# Changing a nanobody against a Caenorhabditis MSP domain-containing protein

Our target is an MSP domain-containing protein from Caenorhabditis: MGVELSLDPPVCPIQAMGGKSTHKMINHTDKIIAFKIKSSNNSNYSVNQIFGIIKVSETFTLVITRKPGKPQADKLVIQYVAIGEDVTDAKAVFATPNPTGVFDGETIIKLSAAE

Our starting binder is this nanobody: QVQLVESGGGSVQAGGSLRLSCAASGNTLYIDTFGWFRQAPGKEREGVAALRAVSGKTYYADSVKGRFTVSLDNAKNTVYLQMNSLKPEDTALYYCAAAENVPVSLRFAPGGYSYWGQGTQVTVSA

Here is the predicted structure of the unmutated complex.
């Protein structure tokens, strides 16, 4: 059974001294999705875009950046919800905490900068 | 590795309440979902409730909606299942489960989950 939303590559290899990692964020569903990205460590991690929309069969290019810092295990949490074709503003969708759609969910991406 | 230990099972008359606990230990940082499952004798294991660990969003099977409530106490790393208005049909061995990433289609299916407790018995008398 596959997940609804995945990254390719799925592993973020950035080490504690910092760097960038680029991933295709893939919508595996037959619905348009809106997403919101959260981090357990906003001091060291940032992403190129916190909110977005991925149409059917589309991908979004996610760039993860880490500032230098102490080795630490962290995570990104990608929250997502199915939306209608007329929705164009992902930030507005997530103004409602934990929005509900035809489906909704979360994907956790490991950020394990050990060195 | 994640370990899950259920407690709080017991016997109760129909209409009664019980609260189950599931203590999680080990490396829980990457757990995305906790689930509660039950299995009556001769039946398949079925999901009854699920909780997203970060957002706290909850999901319920239709058979328990409005009667059962799942919650998480992050400080204690413990998931609860409050069961109200219990019926004889709720009699089962109840399991806590967890996984790092659970597909929406498997939210209530055993195959979506990687870590399991040993279960706690709930018996509801007519």
């Amino acid at each position: 059974m596959g997940v609804e939303l995945s990254l390719d590559p799925p592993v973020c290899p950035i080490q504690a001294m910092g760097g960038k990692s680029t991933h295709k964020m893939i919508n595996h569903t037959d619905k348009i999705i809106a997403f919101k990205i959260k981090s357990s460590n906003n001091s060291n991690y940032s992403v190129n875009q916190i909110f977005g929309i991925i149409k059917v069969s589309e991908t979004f290019t996610l760039v993860i950046t880490r500032k230098p810092g102490k080795p630490q295990a962290d995570k990104l949490v990608i929250q997502y919800v199915a939306i209608g074709e007329d929705v164009t503003d992902a930030k507005a969708v997530f103004a409602t905490p934990n929005p509900t759609g035809v489906f909704d969910g979360e994907t956790i991406i490991k950020l394990s900068a050990a060195e | 590795q994640v370990q899950l230990v259920e407690s709080g099972g017991g016997s109760v008359q129909a209409g009664g309440s019980l609260r189950l606990s599931c203590a999680a230990s080990g490396n829980t940082l990457y757990i995305d979902t906790f689930g509660w499952f039950r299995q009556a004798p001769g039946k398949e294991r079925e999901g009854v409730a699920a909780l997203r660990a970060v957002s706290g969003k909850t999901y319920y099977a239709d058979s328990v909606k409005g009667r059962f409530t799942v919650s998480l106490d992050n400080a204690k790393n413990t998931v609860y299942l409050q069961m109200n208005s219990l019926k004889p049909e709720d009699t089962a061995l109840y399991y806590c489960a967890a996984a790092e990433n659970v597909p929406v289609s498997l939210r209530f299916a055993p195959g979506g989950y990687s870590y399991w407790g040993q279960g706690t018995q709930v018996t509801v008398s007519a």

The site includes target strand residues D74, K75, V77, Q79, V81, D104, G105, E106, I108 and K110, along with loop residues M1 to E4, A73, N98 and T100 to F103. Numbering runs sequentially along each chain, without an antibody scheme.

Every structure and outcome you will see comes from a prediction model, and real binding may differ. Each trial changes the binder and is compared with the current lead, initially the starting nanobody.

## Trial 1: Y30N + L106M

Y30N + L106M yields a binder predicted to grip the target far less firmly than the starting one. Binder Y30, in CDR1, lies against target K75 and K110 and hydrogen-bonds to the backbone of D74, while L106, in CDR3, touches target M1. The variant has no reliable placement, so we cannot inspect new contacts. Losing the broad ring may be costly, but the changes are not separated. We keep neither.

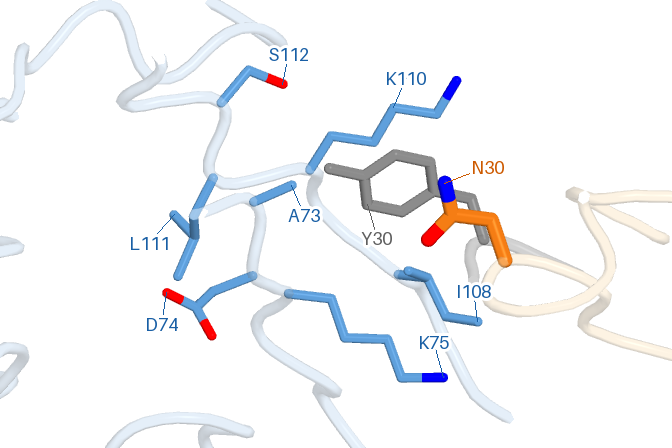
Y30N near target D74, K75 and K110, with the old side chain gray, the new one orange and target residues blue. The close-ups each come from a single predicted structure, whose polar contacts are dashed; some don't hold up in repeat predictions, and the text doesn't count them.

## Trial 2: D32T

Next is D32T, probably tighter than the current lead in the model. Either residue at this CDR1 position rests on target I108. Threonine offers that greasy side chain a methyl group and removes a negative charge near target E106, which may explain the gain. Elsewhere, binder S55 adds a hydrogen bond to target N98, and binder V104 meets target F103. D32T is carried forward.

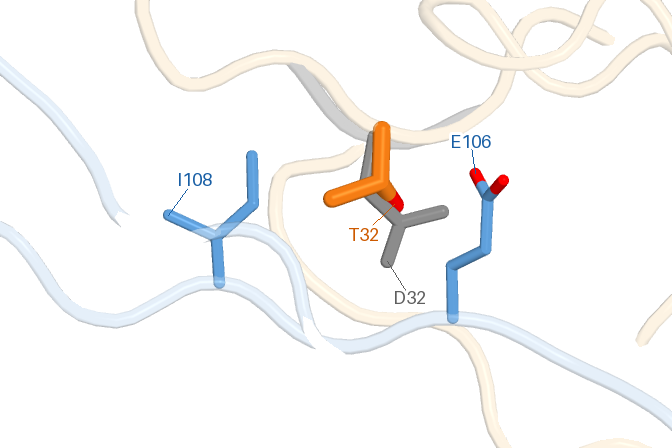
D32T beside target E106 and I108.

## Trial 3: L106Y

L106Y in the binder leaves predicted binding about as it is. In the current lead, this leucine has no lasting contact. Tyrosine reaches target M1, but binder P103 loses touch with target V3, so perhaps the effects cancel. The lead stays.

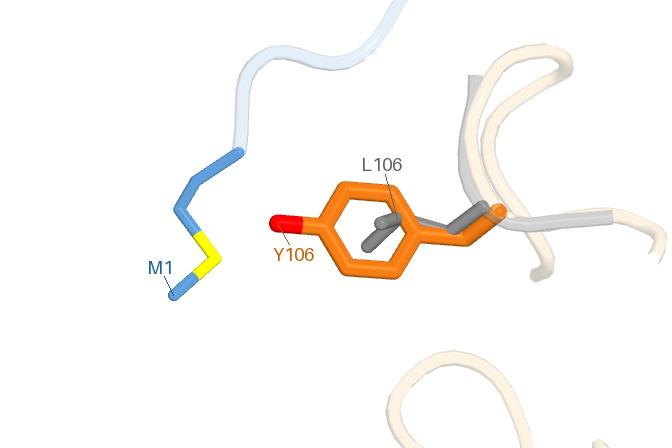
L106Y beside target M1.

## Trial 4: K57R + V102L

Following K57R + V102L, predicted binding is greatly reduced. Binder K57, in CDR2, forms a salt bridge with target D104 and hydrogen-bonds to T100 and the backbone of N98 and P99. Arginine keeps the bridge but drops those bonds, and binder S55 also lets go of target N98. Binder position 102 has no consistent contact with either side chain, though leucine could alter CDR3's shape. We cannot divide the blame, and the pair is dropped.

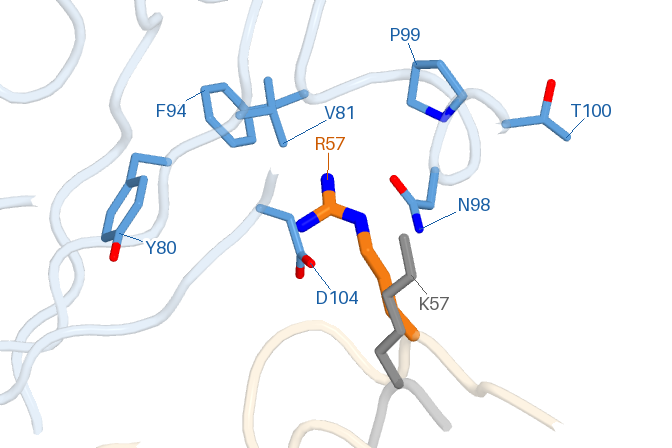
K57R near target N98, P99, T100 and D104.

## Trial 5: Y30F + V54H + K57R

With Y30F + V54H + K57R, the modelled affinity rises. Binder F30 gives up the bond to target D74, but its ring lies across K75, I108 and K110. In CDR2, V54 only leans on target V77; histidine keeps that contact and adds hydrogen bonds to K75 and E106, plausibly because its ring can both donate and accept. Binder R57 bridges to target D104 and this time bonds to the backbone of P99 and G101.

So arginine at 57 is workable in this company, although no single change can claim the gain. All three enter the current lead.

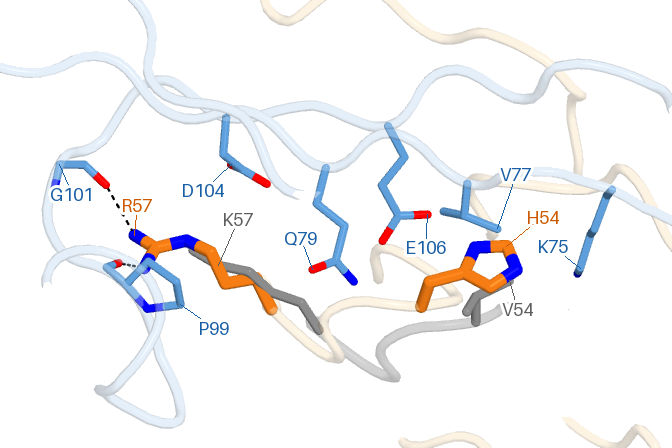
K57R and V54H among target K75, V77, P99, G101, D104 and E106.

## Trial 6: F30Q + H54Y + P103L

Upon F30Q + H54Y + P103L, the complex is expected to form much less readily. The binder loses the ring over target I108, the histidine between K75 and E106, and a rigid CDR3 proline that rests on target E4. Any of these could matter, and the model settles on no convincing arrangement to tell us which. The lead is unchanged.

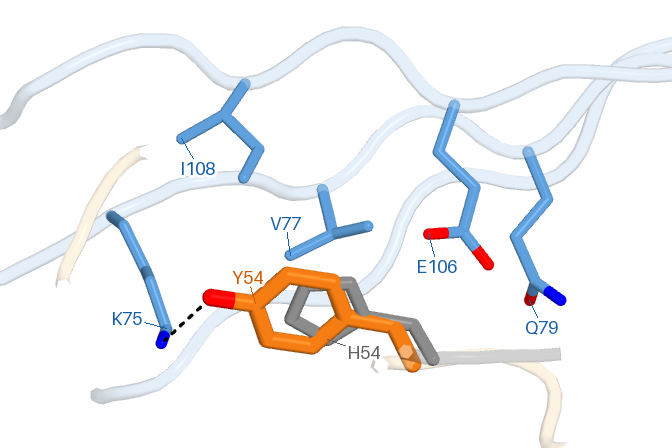
H54Y near target K75, V77 and E106.

## Trial 7: F30Y + S55P + R107H

F30Y + S55P + R107H yields a binder with a far weaker predicted grip than the current lead. Binder Y30 regains the bond to target D74 but leaves I108. Binder S55 holds target E106 through both backbone and side chain; proline has neither an amide hydrogen nor a hydroxyl, and simply sits against Q79 and N98. Binder H107 loses arginine's salt bridge to target D104, and binder R52 loses its bridge too. A weaker hold on these acids is a plausible cause. Nothing is kept.

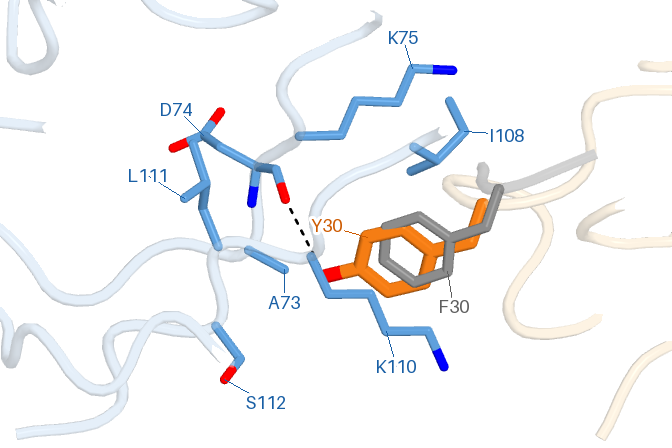
F30Y near target D74, K75, I108 and K110.

## Trial 8: L29Q + I31F + R57T

Now take L29Q + I31F + R57T, predicted to be much looser than the current lead. Binder Q29 retains the backbone bond to target K75 but loses leucine's packing against A73 and K75. Binder position 31 only grazes target I108, before and after. The short, neutral T57 hardly reaches the target, and the salt bridges from binder positions 57 and 107 to target D104 disappear. Lost packing and lost charge pairing may both contribute, and the lead stands.

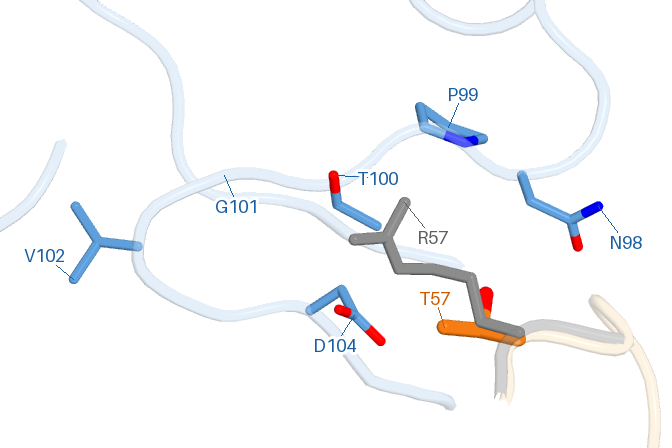
R57T near target N98, T100 and D104.

## Trial 9: F30L + R57N + R107S

F30L + R57N + R107S in the binder sharply weakens computed binding. Binder L30 touches target I108 but no longer covers K75 and K110, and binder E100 loses its salt bridge to target K110. Binder N57 still hydrogen-bonds to target D104 and the backbone of P99, while S107 falls out of steady contact. Neutral bonds may be a poor substitute for the arginines' charge, though the ring is gone as well. We keep the lead.

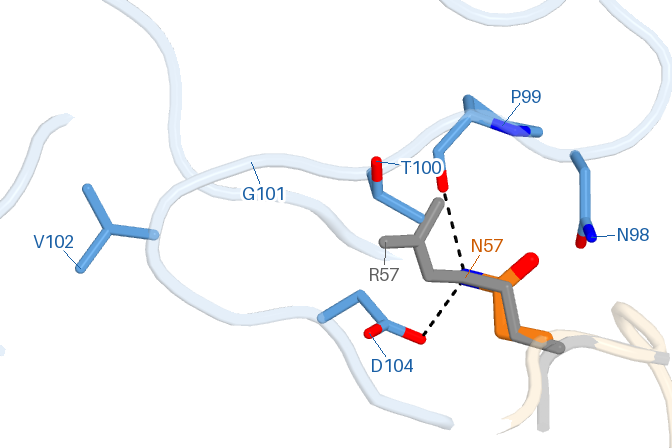
R57N near target N98, P99 and D104.

## Trial 10: T32S + H54F

Following T32S + H54F, modelled binding drops steeply. Binder S32, lacking threonine's methyl, stays on target I108 but leaves E106. Binder F54 still meets target V77, yet its ring cannot make histidine's hydrogen bonds to K75 and E106. Both changes thus withdraw from target E106, which may outweigh the contacts gained elsewhere. Neither goes forward.

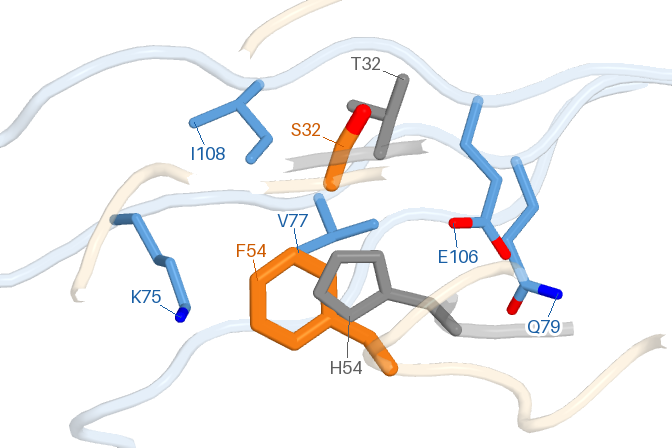
H54F and T32S near target K75, V77, E106 and I108.

## Trial 11: F30Y + T32D + H54Y

With F30Y + T32D + H54Y, predicted affinity falls a long way. Binder Y30 again trades target I108 for a bond to D74. Binder D32 puts a negative charge close to target E106, consistent with our reading of trial 2. Binder Y54 lies against target K38 and V77 without histidine's hydrogen bonds, and binder R52 loses its hold on target D104. Repulsion and missing polar contacts are likely contributors. The lead holds.

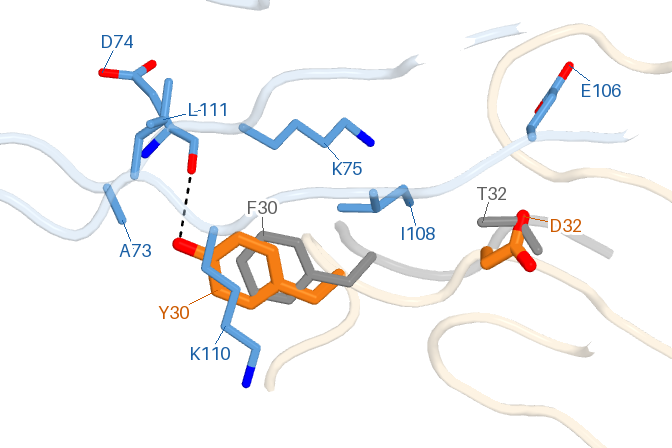
F30Y and T32D near target D74, K75, E106, I108 and K110.

## Trial 12: F30Y

Upon F30Y, the complex is predicted to form about as readily. Here tyrosine covers target K75, I108 and K110 just as phenylalanine does, so the hydroxyl seems to matter little. This suggests that the losses in trials 7 and 11 owe more to the accompanying changes. F30 stays.

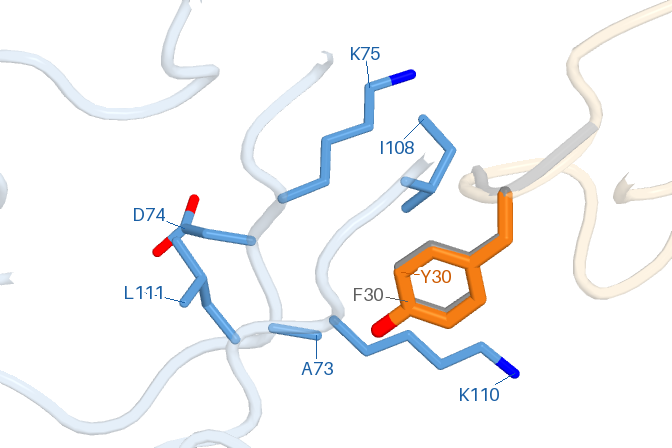
F30Y beside target K75, I108 and K110.

## Trial 13: T32R

T32R yields a binder expected to hold the target far less firmly than the current lead. You might imagine arginine pairing with target E106, but the model finds no dependable binding position. Threonine fits against target E106 and I108, and a long side chain may simply lack room there. We retain T32.

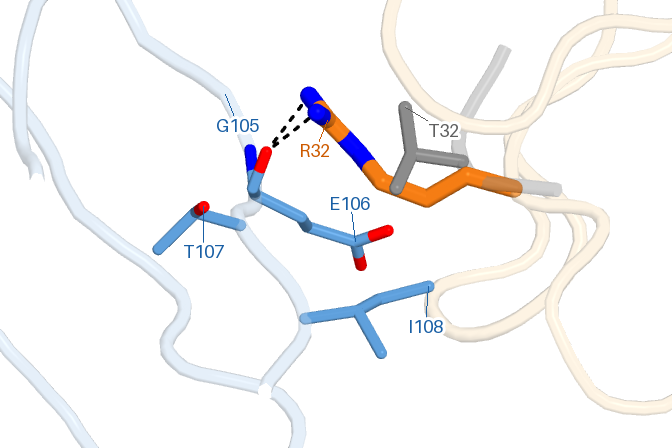
T32R near target E106 and I108.

## Trial 14: V104N + L106Y

Consider V104N + L106Y, probably tighter than the current lead according to the model. Binder V104, in CDR3, makes a backbone bond to target E4 and touches F103. Asparagine preserves these contacts and adds hydrogen bonds to target E4 and the backbone of target D104. Binder Y106 reaches target M1, where leucine has no stable contact.

Since L106Y alone made little difference on an earlier lead, the new amide is the likelier source of the gain, though it is never tested alone. Both changes are carried forward.

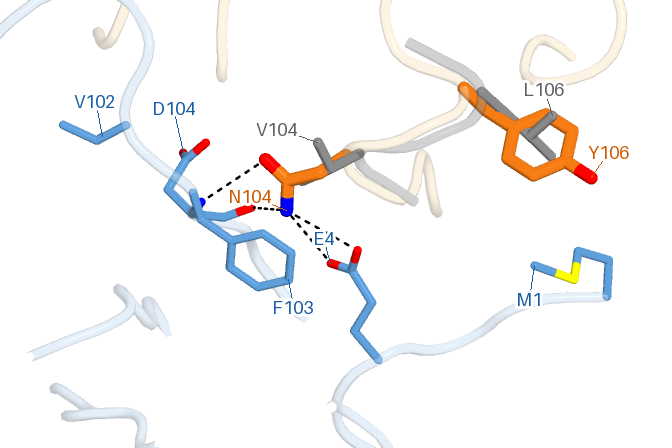
V104N and L106Y near target M1, E4, F103 and D104.

## Trial 15: T32N + H54W + N101Q

T32N + H54W + N101Q in the binder greatly weakens predicted binding. Binder N32 stays on target I108 and hydrogen-bonds to E106, while binder Q101 moves from brushing target G2 and V3 to resting on T107. The bulky W54 spreads over target K38, S39, S40, K75 and V77 but lacks histidine's hydrogen bonds. Binder S55 also loses its backbone bond to target E106, and F30 leaves target I108. Broader contact apparently does not replace well-placed contact. The lead remains.

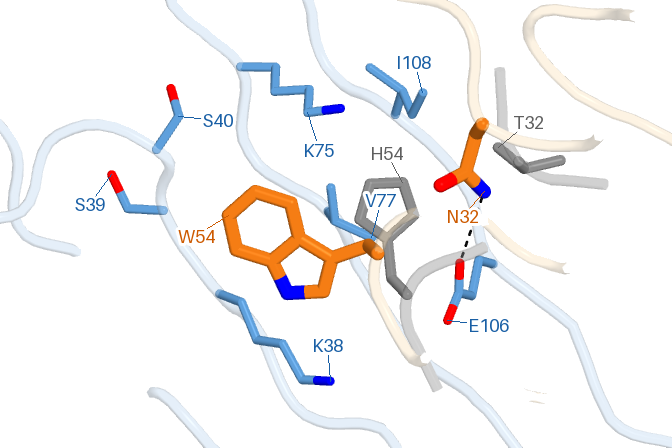
H54W and T32N near target K38, S39, S40, K75, V77, E106 and I108.

## What this target wants

The best design comes from trial 14 and carries Y30F + D32T + V54H + K57R + V104N + L106Y. Its interface is modelled with confidence, and it is predicted to bind far better than the start.

Its sequence is: QVQLVESGGGSVQAGGSLRLSCAASGNTLFITTFGWFRQAPGKEREGVAALRAHSGRTYYADSVKGRFTVSLDNAKNTVYLQMNSLKPEDTALYYCAAAENVPNSYRFAPGGYSYWGQGTQVTVSA

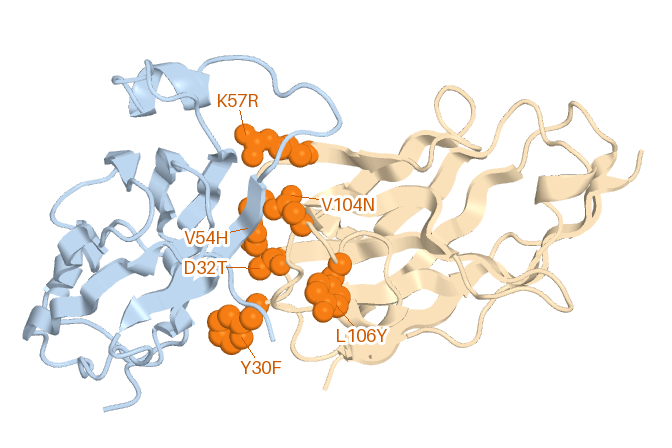
The final complex, with the target pale blue, the binder pale orange and the side chains that differ from the start as orange spheres.

The predictions favor positive charge around target D104, supplied by binder R52, R57 and R107, with a hydrogen bond from Y59. At target E106, they favor compact polar partners: binder H54, which also reaches target K75, and S55.

Over target K75, I108 and K110, they favor an aromatic ring at binder position 30, either phenylalanine or tyrosine, flanked by the nonpolar L29 and the small, neutral T32. Binder E100 pairs with target K110. Near the target's N-terminus, they favor the amide of binder N104 beside target E4, together with Y106 on target M1.

The predictions argue against aspartate or arginine at binder position 32. With less certainty, because these changes come in groups, they also disfavor nonaromatic residues at 30, larger rings at 54, proline at 55 and the loss of positive charge at 57 or 107.